The binder covers a largely helical, hydrophobic face of the tRNA splicing endonuclease from Metallosphaera yellowstonensis, along with neighboring loops.

Target sequence: MIETDLSHYLINLTSVKEGHYDDIVSKIIDGRIDEITDRLTELATNEENGWNKLVVYLDLRMRGKRLANSNIPNVVSVVDRSDKPTTFVMIASETRPINLVRLIKLLDLSKSLGVNVVLAIVDKYGDVTYYSLEEINLLK

The binder is a nanobody, numbered sequentially rather than by an antibody scheme.

Starting sequence: EVQLVESGGGQVETGGSLRLSCQASGSIRFFFLQAWFRQRPGKEREFVATILSILNDITYGSSVKGRFTISRDNAKSTVYLQMNSLKPEDTAVYYCYAFGKKVSSWGQGTQVTVSS

Predicted complex (target, then binder):
């Protein structure tokens, strides 16, 4: 219960900062691109803050997933109908190294919350490859 | 830098057909999103059609659905708009738009005139 409350709190804290991704994605899906072309220009030129997250957000929405943003950089949450997180999607670019410290911290958090971790790799064309990640204990 | 060049505009009678092309300059490029817009005389620019790389999802504006078809040929770096059953209210300058990593570009436009 405390873990569930913390998970919900984290998601709510980030939704204000990243609500515009949901708006942008909705407008793309609805064909209202003329309303957001300046925002798309900004995202196209800003790899660190924009492009990869937009691509993954749209890809997951088009696949029918319910999404929430998180206060964790480059992470998007898949949520169930009650807005409880089920999966943390860590977003990375094909052209940049993955920060292992951040990945390990995300895996630790996901264990305490009982959620899955997925790594999403975005190439320069916007194709996304998803990898399921989990810590395993190898016994002799 | 990507430049987009529209072609295929011109004058046609009501009920006729035209095929617009929008070719990207330079090397062949795969784009995440490509779209057609139009601007009718005295009106604001309006959405015509979109094609996304995701699932090859296609969306049309309500006024053109069933009459217009968007398609693309990645080998030629070209997106097309096949316009059938044209009406005088389709008279406009048609613009293409392409979006992807480090690309957010508009074409210069091509005029389509449909006479009654």
């Amino acid at each position: 219960m405390i873990e569930t409350d913390l998970s919900h709190y984290l998601i709510n804290l980030t939704s204000v900062k990243e609500g515009h991704y949901d708006d942008i994605v909705s407008k793309i899906i609805d064909g209202r691109i003329d309303e957001i072309t300046d925002r798309l220009t900004e995202l196209a030129t800003n790899e660190e803050n924009g492009w990869n997250k937009l691509v993954v957000y749209l890809d997951l929405r088009m696949r029918g997933k319910r999404l929430a943003n998180s206060n964790i950089p480059n992470v998007v949450s898949v949520v169930d109908r009650s807005d409880k997180p089920t999966t943390f999607v860590m977003i990375a670019s094909e052209t940049r190294p993955i920060n292992l410290v951040r990945l390990i911290k995300l895996l630790d958090l996901s264990k305490s919350l009982g959620v899955n971790v997925v790594l999403a790799i975005v190439d320069k064309y916007g194709d996304v490859t998803y990898y399921s990640l989990e810590e395993i204990n190898l016994l002799k | 830098e990507v430049q987009l060049v529209e072609s295929g505009g011109g004058q046609v009678e009501t009920g006729g057909s035209l095929r617009l092309s929008c070719q990207a300059s330079g090397s062949i490029r795969f784009f995440f999103l490509q779209a057609w817009f139009r601007q009718r005389p005295g009106k604001e620019r309006e959405f015509v059609a979109t094609i996304l790389s995701i699932l090859n999802d296609i969306t049309y504006g309500s006024s053109v659905k069933g009459r217009f078809t968007i398609s693309r040929d990645n080998a030629k770096s070209t997106v097309y708009l096949q316009m059938n059953s044209l009406k005088p209210e389709d008279t406009a300058v048609y613009y293409c738009y392409a979006f992807g990593k480090k690309v957010s570009s508009w074409g210069q436009g091509t005029q389509v005139t449909v006479s009654s």

All structures and binding effects described here are computed, and none has been measured in an experiment.

## Step 1: Y97H

Problem: How does Y97H, in CDR3, compare with the starting design?

Solution: It comes out far behind in the prediction and is dropped. Binder Tyr97 rests against target Ile33, Thr37 and Leu40. The smaller, more polar histidine may cover this patch poorly, but the variant cannot be placed reliably on the target, so its contacts are unknown.

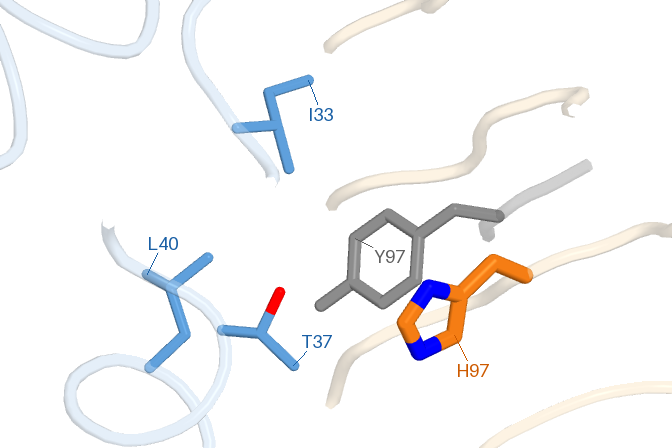
Y97H beside target Ile33, Thr37 and Leu40, with the old side chain gray, the new one orange and the target's residues blue. Each close-up shows one of several predicted models, with close polar atoms joined by dashes; a bond that most other predictions lack is treated as absent in the text.

## Step 2: D57Y

Problem: What does D57Y do in CDR2?

Solution: It is predicted to strengthen binding and becomes the current lead. Binder Asp57 touches only target Met62. Tyrosine keeps that contact, reaches target Ile29 and hydrogen-bonds to its backbone. A long aromatic side chain plausibly suits these nonpolar neighbors better than a short carboxylate.

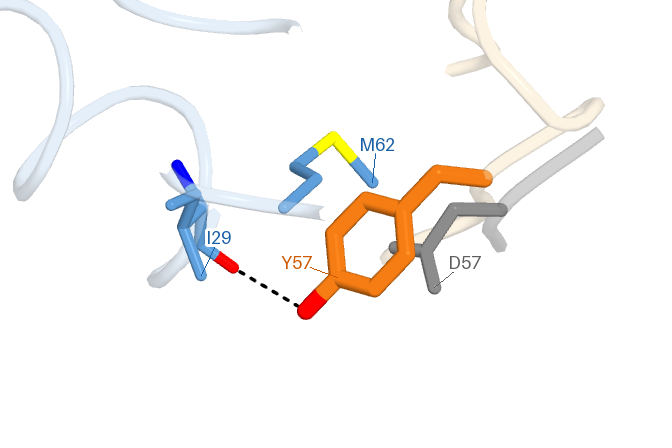
D57Y with target Ile29 and Met62.

## Step 3: F32Y

Problem: What follows when F32Y adds a hydroxyl in CDR1?

Solution: The calculation strongly disfavors it, so phenylalanine stays. Binder Phe32 lies against target Trp51, Val55 and Leu58, whereas tyrosine trades Leu58 for target Gly126. Burying a hydroxyl in such oily surroundings is probably costly.

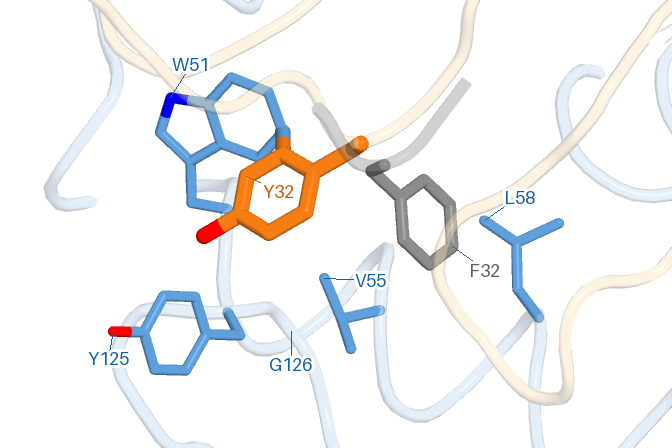
F32Y among target Trp51, Val55, Leu58, Tyr125 and Gly126.

## Step 4: Y57W, F99V, V103L

Problem: How does Y57W fare alongside the CDR3 substitutions F99V and V103L?

Solution: The variant is about level by the score, and the current lead stands. Binder Trp57 still touches target Ile29 and Met62 but lacks the hydrogen bond. Binder Val99 keeps target Leu40 and Trp51 while losing Ala44 and Leu54, and position 103 only grazes Ala44 either way. New contacts from binder Phe47 and Lys101 may offset the losses.

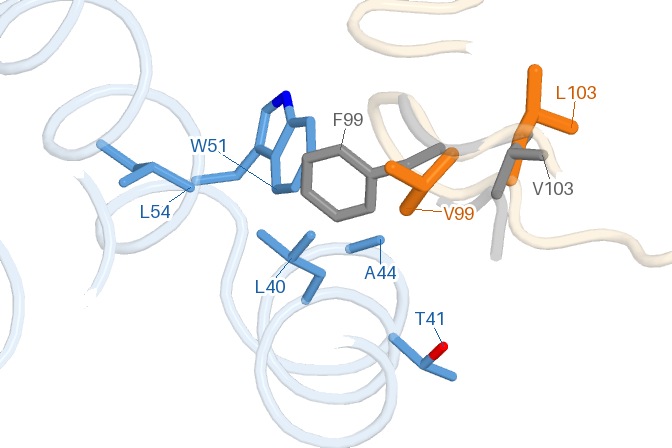
F99V and V103L near target Leu40, Ala44, Trp51 and Leu54.

## Step 5: Y57M

Problem: What happens when Y57M exchanges the ring for a flexible chain?

Solution: The substitution is predicted to weaken binding sharply and is discarded. Binder Tyr57 meets target Met62 and hydrogen-bonds to the Ile29 backbone. Methionine has neither the ring nor its hydroxyl, but no dependable model of the complex emerges, leaving the cause uncertain.

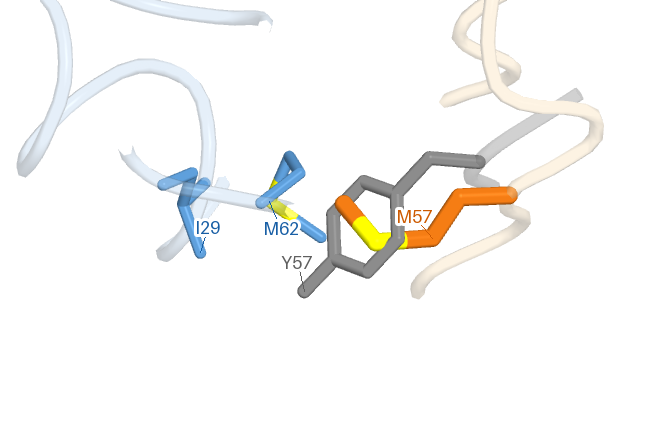
Y57M beside target Ile29 and Met62.

## Step 6: Q34V, S53K

Problem: What comes of pairing Q34V in CDR1 with S53K in CDR2?

Solution: The pair comes out ahead in the prediction, and both are carried forward. Binder Ser53 scarcely reaches target Tyr125, whereas lysine hydrogen-bonds to its backbone and forms a salt bridge with target Asp127. Binder position 34 has no lasting target contact before or after. The long, positive lysine seems the likelier contributor, though neither substitution is tested alone.

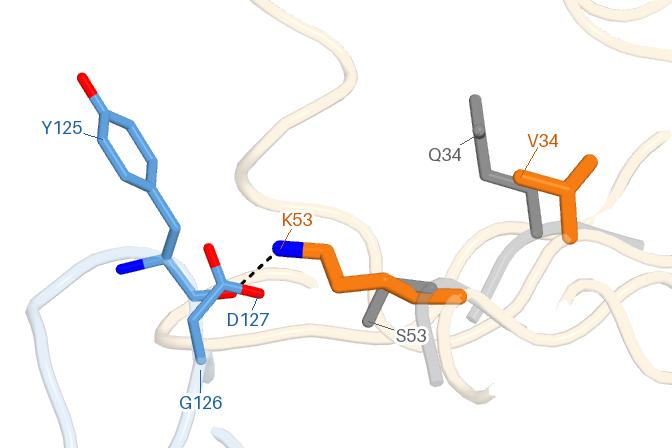
S53K and Q34V, shown with target Tyr125, Gly126 and Asp127.

## Step 7: Y57R, S104N

Problem: How does the design respond to Y57R with S104N in CDR3?

Solution: It is inferior by the score, and the pair is set aside. Binder Arg57 keeps target Met62 but loses Ile29. Binder Asn104 retains serine's hydrogen bond to target Thr41 without its close packing, and the backbone hydrogen bond between binder Lys102 and target Ala44 disappears. The larger asparagine may nudge CDR3 off the helix, but either substitution could be responsible.

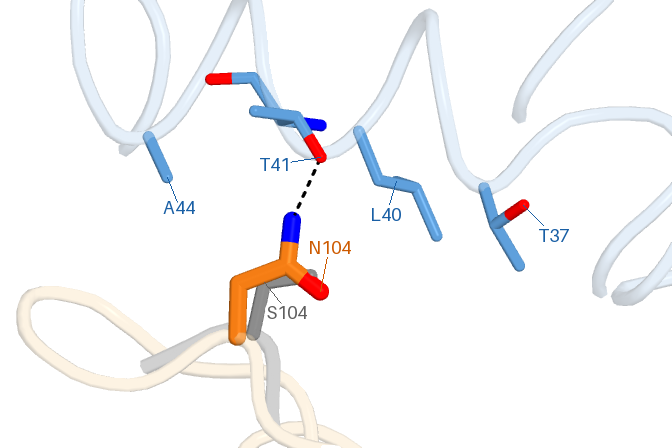
S104N near target Thr37, Leu40, Thr41 and Ala44.

## Step 8: F32L

Problem: What is the effect of making position 32 aliphatic with F32L?

Solution: The calculation favors it, and leucine joins the current lead. Binder Phe32 here touches target Val55 and Leu58, while leucine meets Trp51 and Leu58. Binder Leu52 also gains contact with target Leu58 and Met62. Together with F32Y, this suggests a site that prefers a compact, nonpolar side chain.

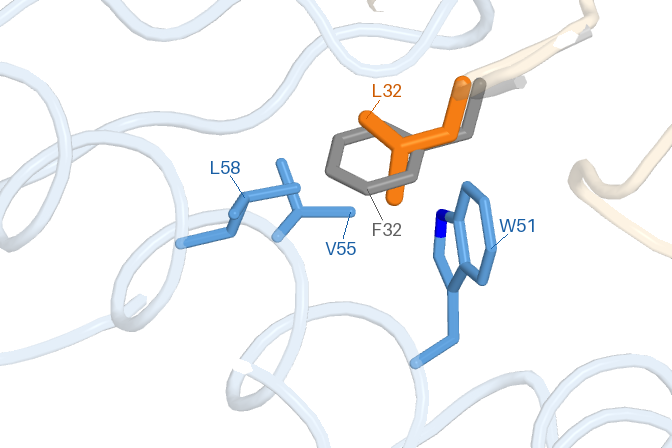
F32L among target Trp51, Val55 and Leu58.

## Step 9: R29V, L33G, K53Q

Problem: What do R29V and L33G in CDR1 do together with K53Q?

Solution: They are predicted to diminish binding, and none is kept. Binder Val29 touches target Tyr125 as arginine does. Glycine gives up binder Leu33's contacts with target Ile28 and Ile33, and neutral Gln53 loses both the salt bridge to target Asp127 and the bond to the Tyr125 backbone. Lost packing, lost charge pairing or both could explain the result.

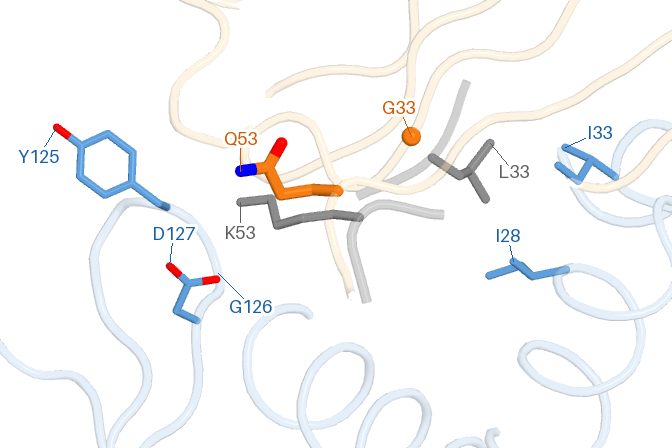
K53Q and L33G with target Ile28, Ile33, Tyr125 and Asp127.

## Step 10: R29K, Y57R, F99W

Problem: How does the combination of R29K, Y57R and F99W perform?

Solution: It is predicted to boost binding, and all three enter the current lead. Like phenylalanine, binder Trp99 contacts target Leu40, Trp51 and Leu54, but it exchanges Ala44 for Ile28 and Leu43 and hydrogen-bonds to the Leu40 backbone. Its broad ring and NH donor appear well matched to this hydrophobic patch.

Binder Arg57 now hydrogen-bonds to the backbone of target Ile29 while touching Ile29 and Met62, and binder Lys29 stays against target Tyr125. Neighboring contacts also shift, so no single substitution can take the credit.

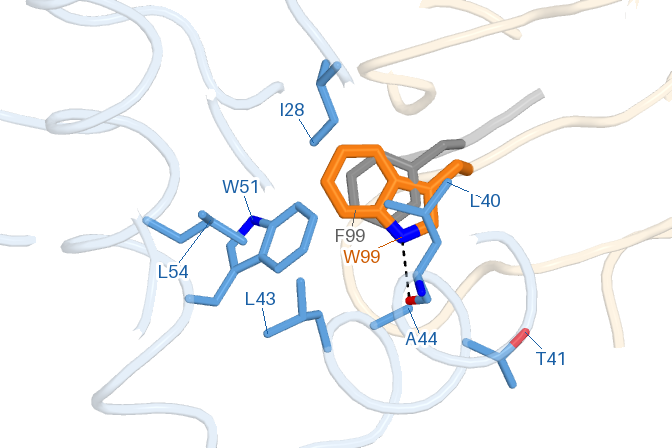
F99W among target Ile28, Leu40, Leu43, Trp51 and Leu54.

## Step 11: R57W

Problem: What happens when R57W returns an aromatic ring to this CDR2 position?

Solution: The variant falls behind in the prediction, so arginine remains. Both side chains touch target Ile29 and Met62 and hydrogen-bond to the Ile29 backbone, so local contacts do not explain the difference. Farther away, binder Thr50 loses target Ile33 and binder Trp106 loses target Thr37, which may contribute.

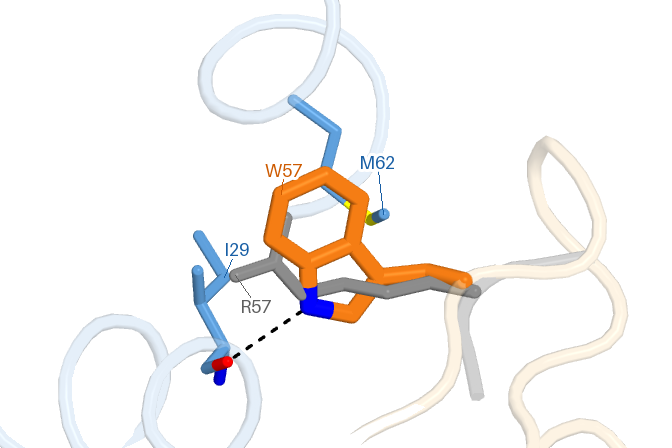
R57W beside target Ile29 and Met62.

## Step 12: Y97E, G100S

Problem: How do Y97E and G100S, both in CDR3, affect the design?

Solution: They are disfavored by the calculation and left out. Both positions only brush the target, before and after. However, binder Trp99 loses target Ile28, Leu54 and its bond to the Leu40 backbone, while gaining Ile33. The cost may therefore be indirect, arising from how the tryptophan is seated.

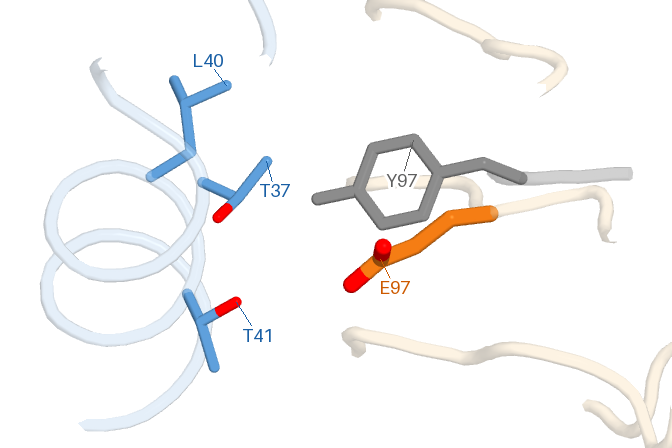
Y97E near target Thr37, Leu40 and Thr41.

## Step 13: T50V, S104G

Problem: What results from T50V in CDR2 combined with S104G?

Solution: The variant is far inferior by the score, and the current lead holds. Binder Val50 preserves threonine's contact with target Ile33, but Gly104 loses serine's packing and hydrogen bond with target Thr41. Binder Lys102 again loses its backbone bond to target Ala44. Serine may help hold CDR3 against the helix, although its role is not isolated.

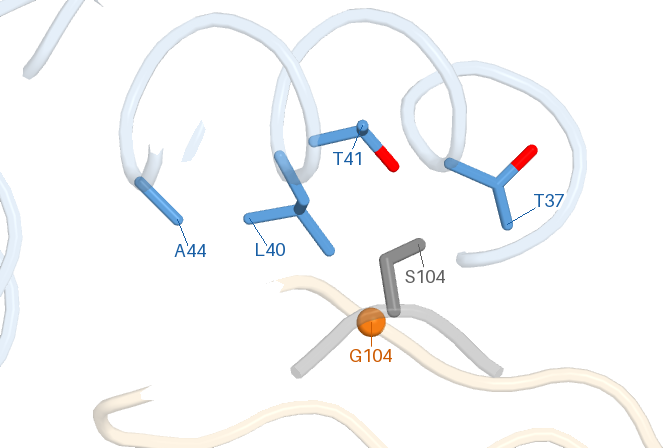
S104G with target Thr37, Leu40, Thr41 and Ala44.

## Step 14: K53W, W99Y

Problem: Where do K53W and W99Y leave the design?

Solution: They put it far behind in the prediction, and neither is adopted. Binder Trp53 makes no stable target contact, forfeiting lysine's links to target Tyr125 and Asp127. Binder Tyr99 picks up target Ala44 but loses Ile28, Leu43 and the bond to the Leu40 backbone. Binder Arg57 also lets go of target Ile29, so the drop probably reflects several losses together.

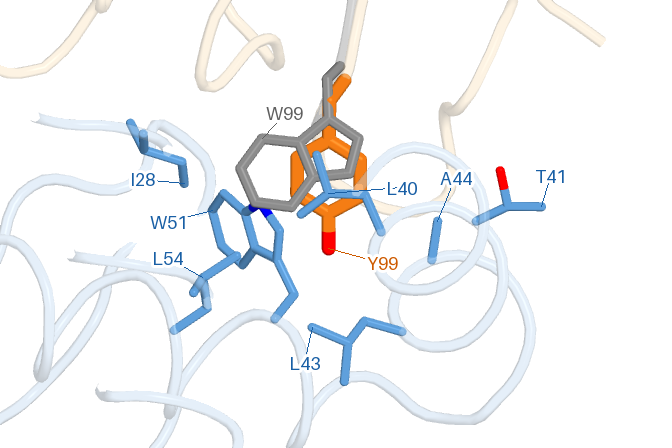
W99Y among target Ile28, Leu40, Leu43, Ala44, Trp51 and Leu54.

## Step 15: K101E

Problem: What does reversing a CDR3 charge with K101E do?

Solution: It is predicted to weaken binding, and lysine is retained. Either side chain lies against target Trp51, and the contacts offer no clear explanation. One possibility is repulsion from target Glu48, which binder Lys101 touches in the step 4 variant.

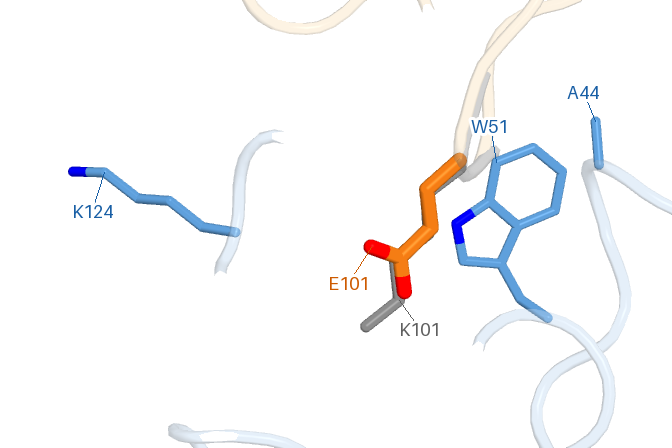
K101E near target Ala44, Trp51 and Lys124.

## The resulting design

The best design is the one from step 10, which comes out far ahead of the start in the prediction and has a confidently modelled interface. It carries R29K, F32L, Q34V, S53K, D57R and F99W.

Final sequence: EVQLVESGGGQVETGGSLRLSCQASGSIKFFLLVAWFRQRPGKEREFVATILKILNRITYGSSVKGRFTISRDNAKSTVYLQMNSLKPEDTAVYYCYAWGKKVSSWGQGTQVTVSS

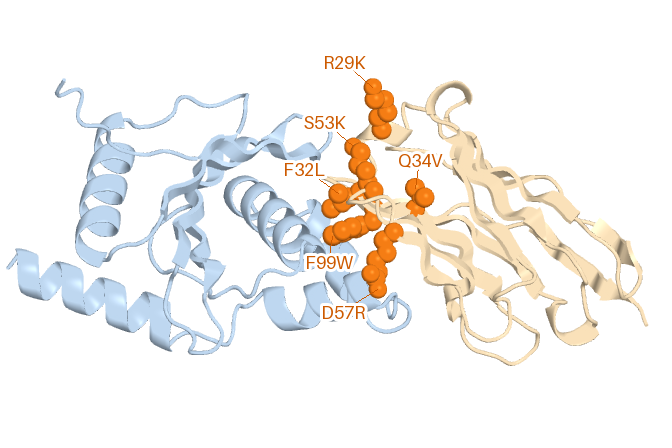
The whole final complex, with the target pale blue, the binder pale orange and side chains that differ from the start as orange spheres.

## What this target wants

The predictions favor a hydrophobic center with polar anchors around it. In the center, binder Trp99 spans target Ile28, Leu40, Leu43, Trp51 and Leu54, and a compact leucine at binder position 32 adjoins Trp51. Binder Leu33 and Phe37 cover target Ile33, while binder Leu52, Ile54 and Leu55 gather around target Met62.

Around this center, the favored binder has Lys53 pairing with target Asp127, a small Ser104 hydrogen-bonding to target Thr41, and the Lys102 backbone bonding to target Ala44. Binder position 57 appears to suit a long side chain able to hydrogen-bond to the target's Ile29 backbone, such as arginine or tyrosine, though the tryptophan result shows that this bond is not the whole story. The preferences at binder positions 33, 53, 99 and 104 are inferred from combined substitutions.

The calculations argue against tyrosine at binder position 32, methionine at 57, histidine at 97 and glutamate at 101, as well as combinations that put glycine at 33 or 104 or remove Lys53. They also favor keeping binder Tyr97, even though it has little direct contact with the target in the final model.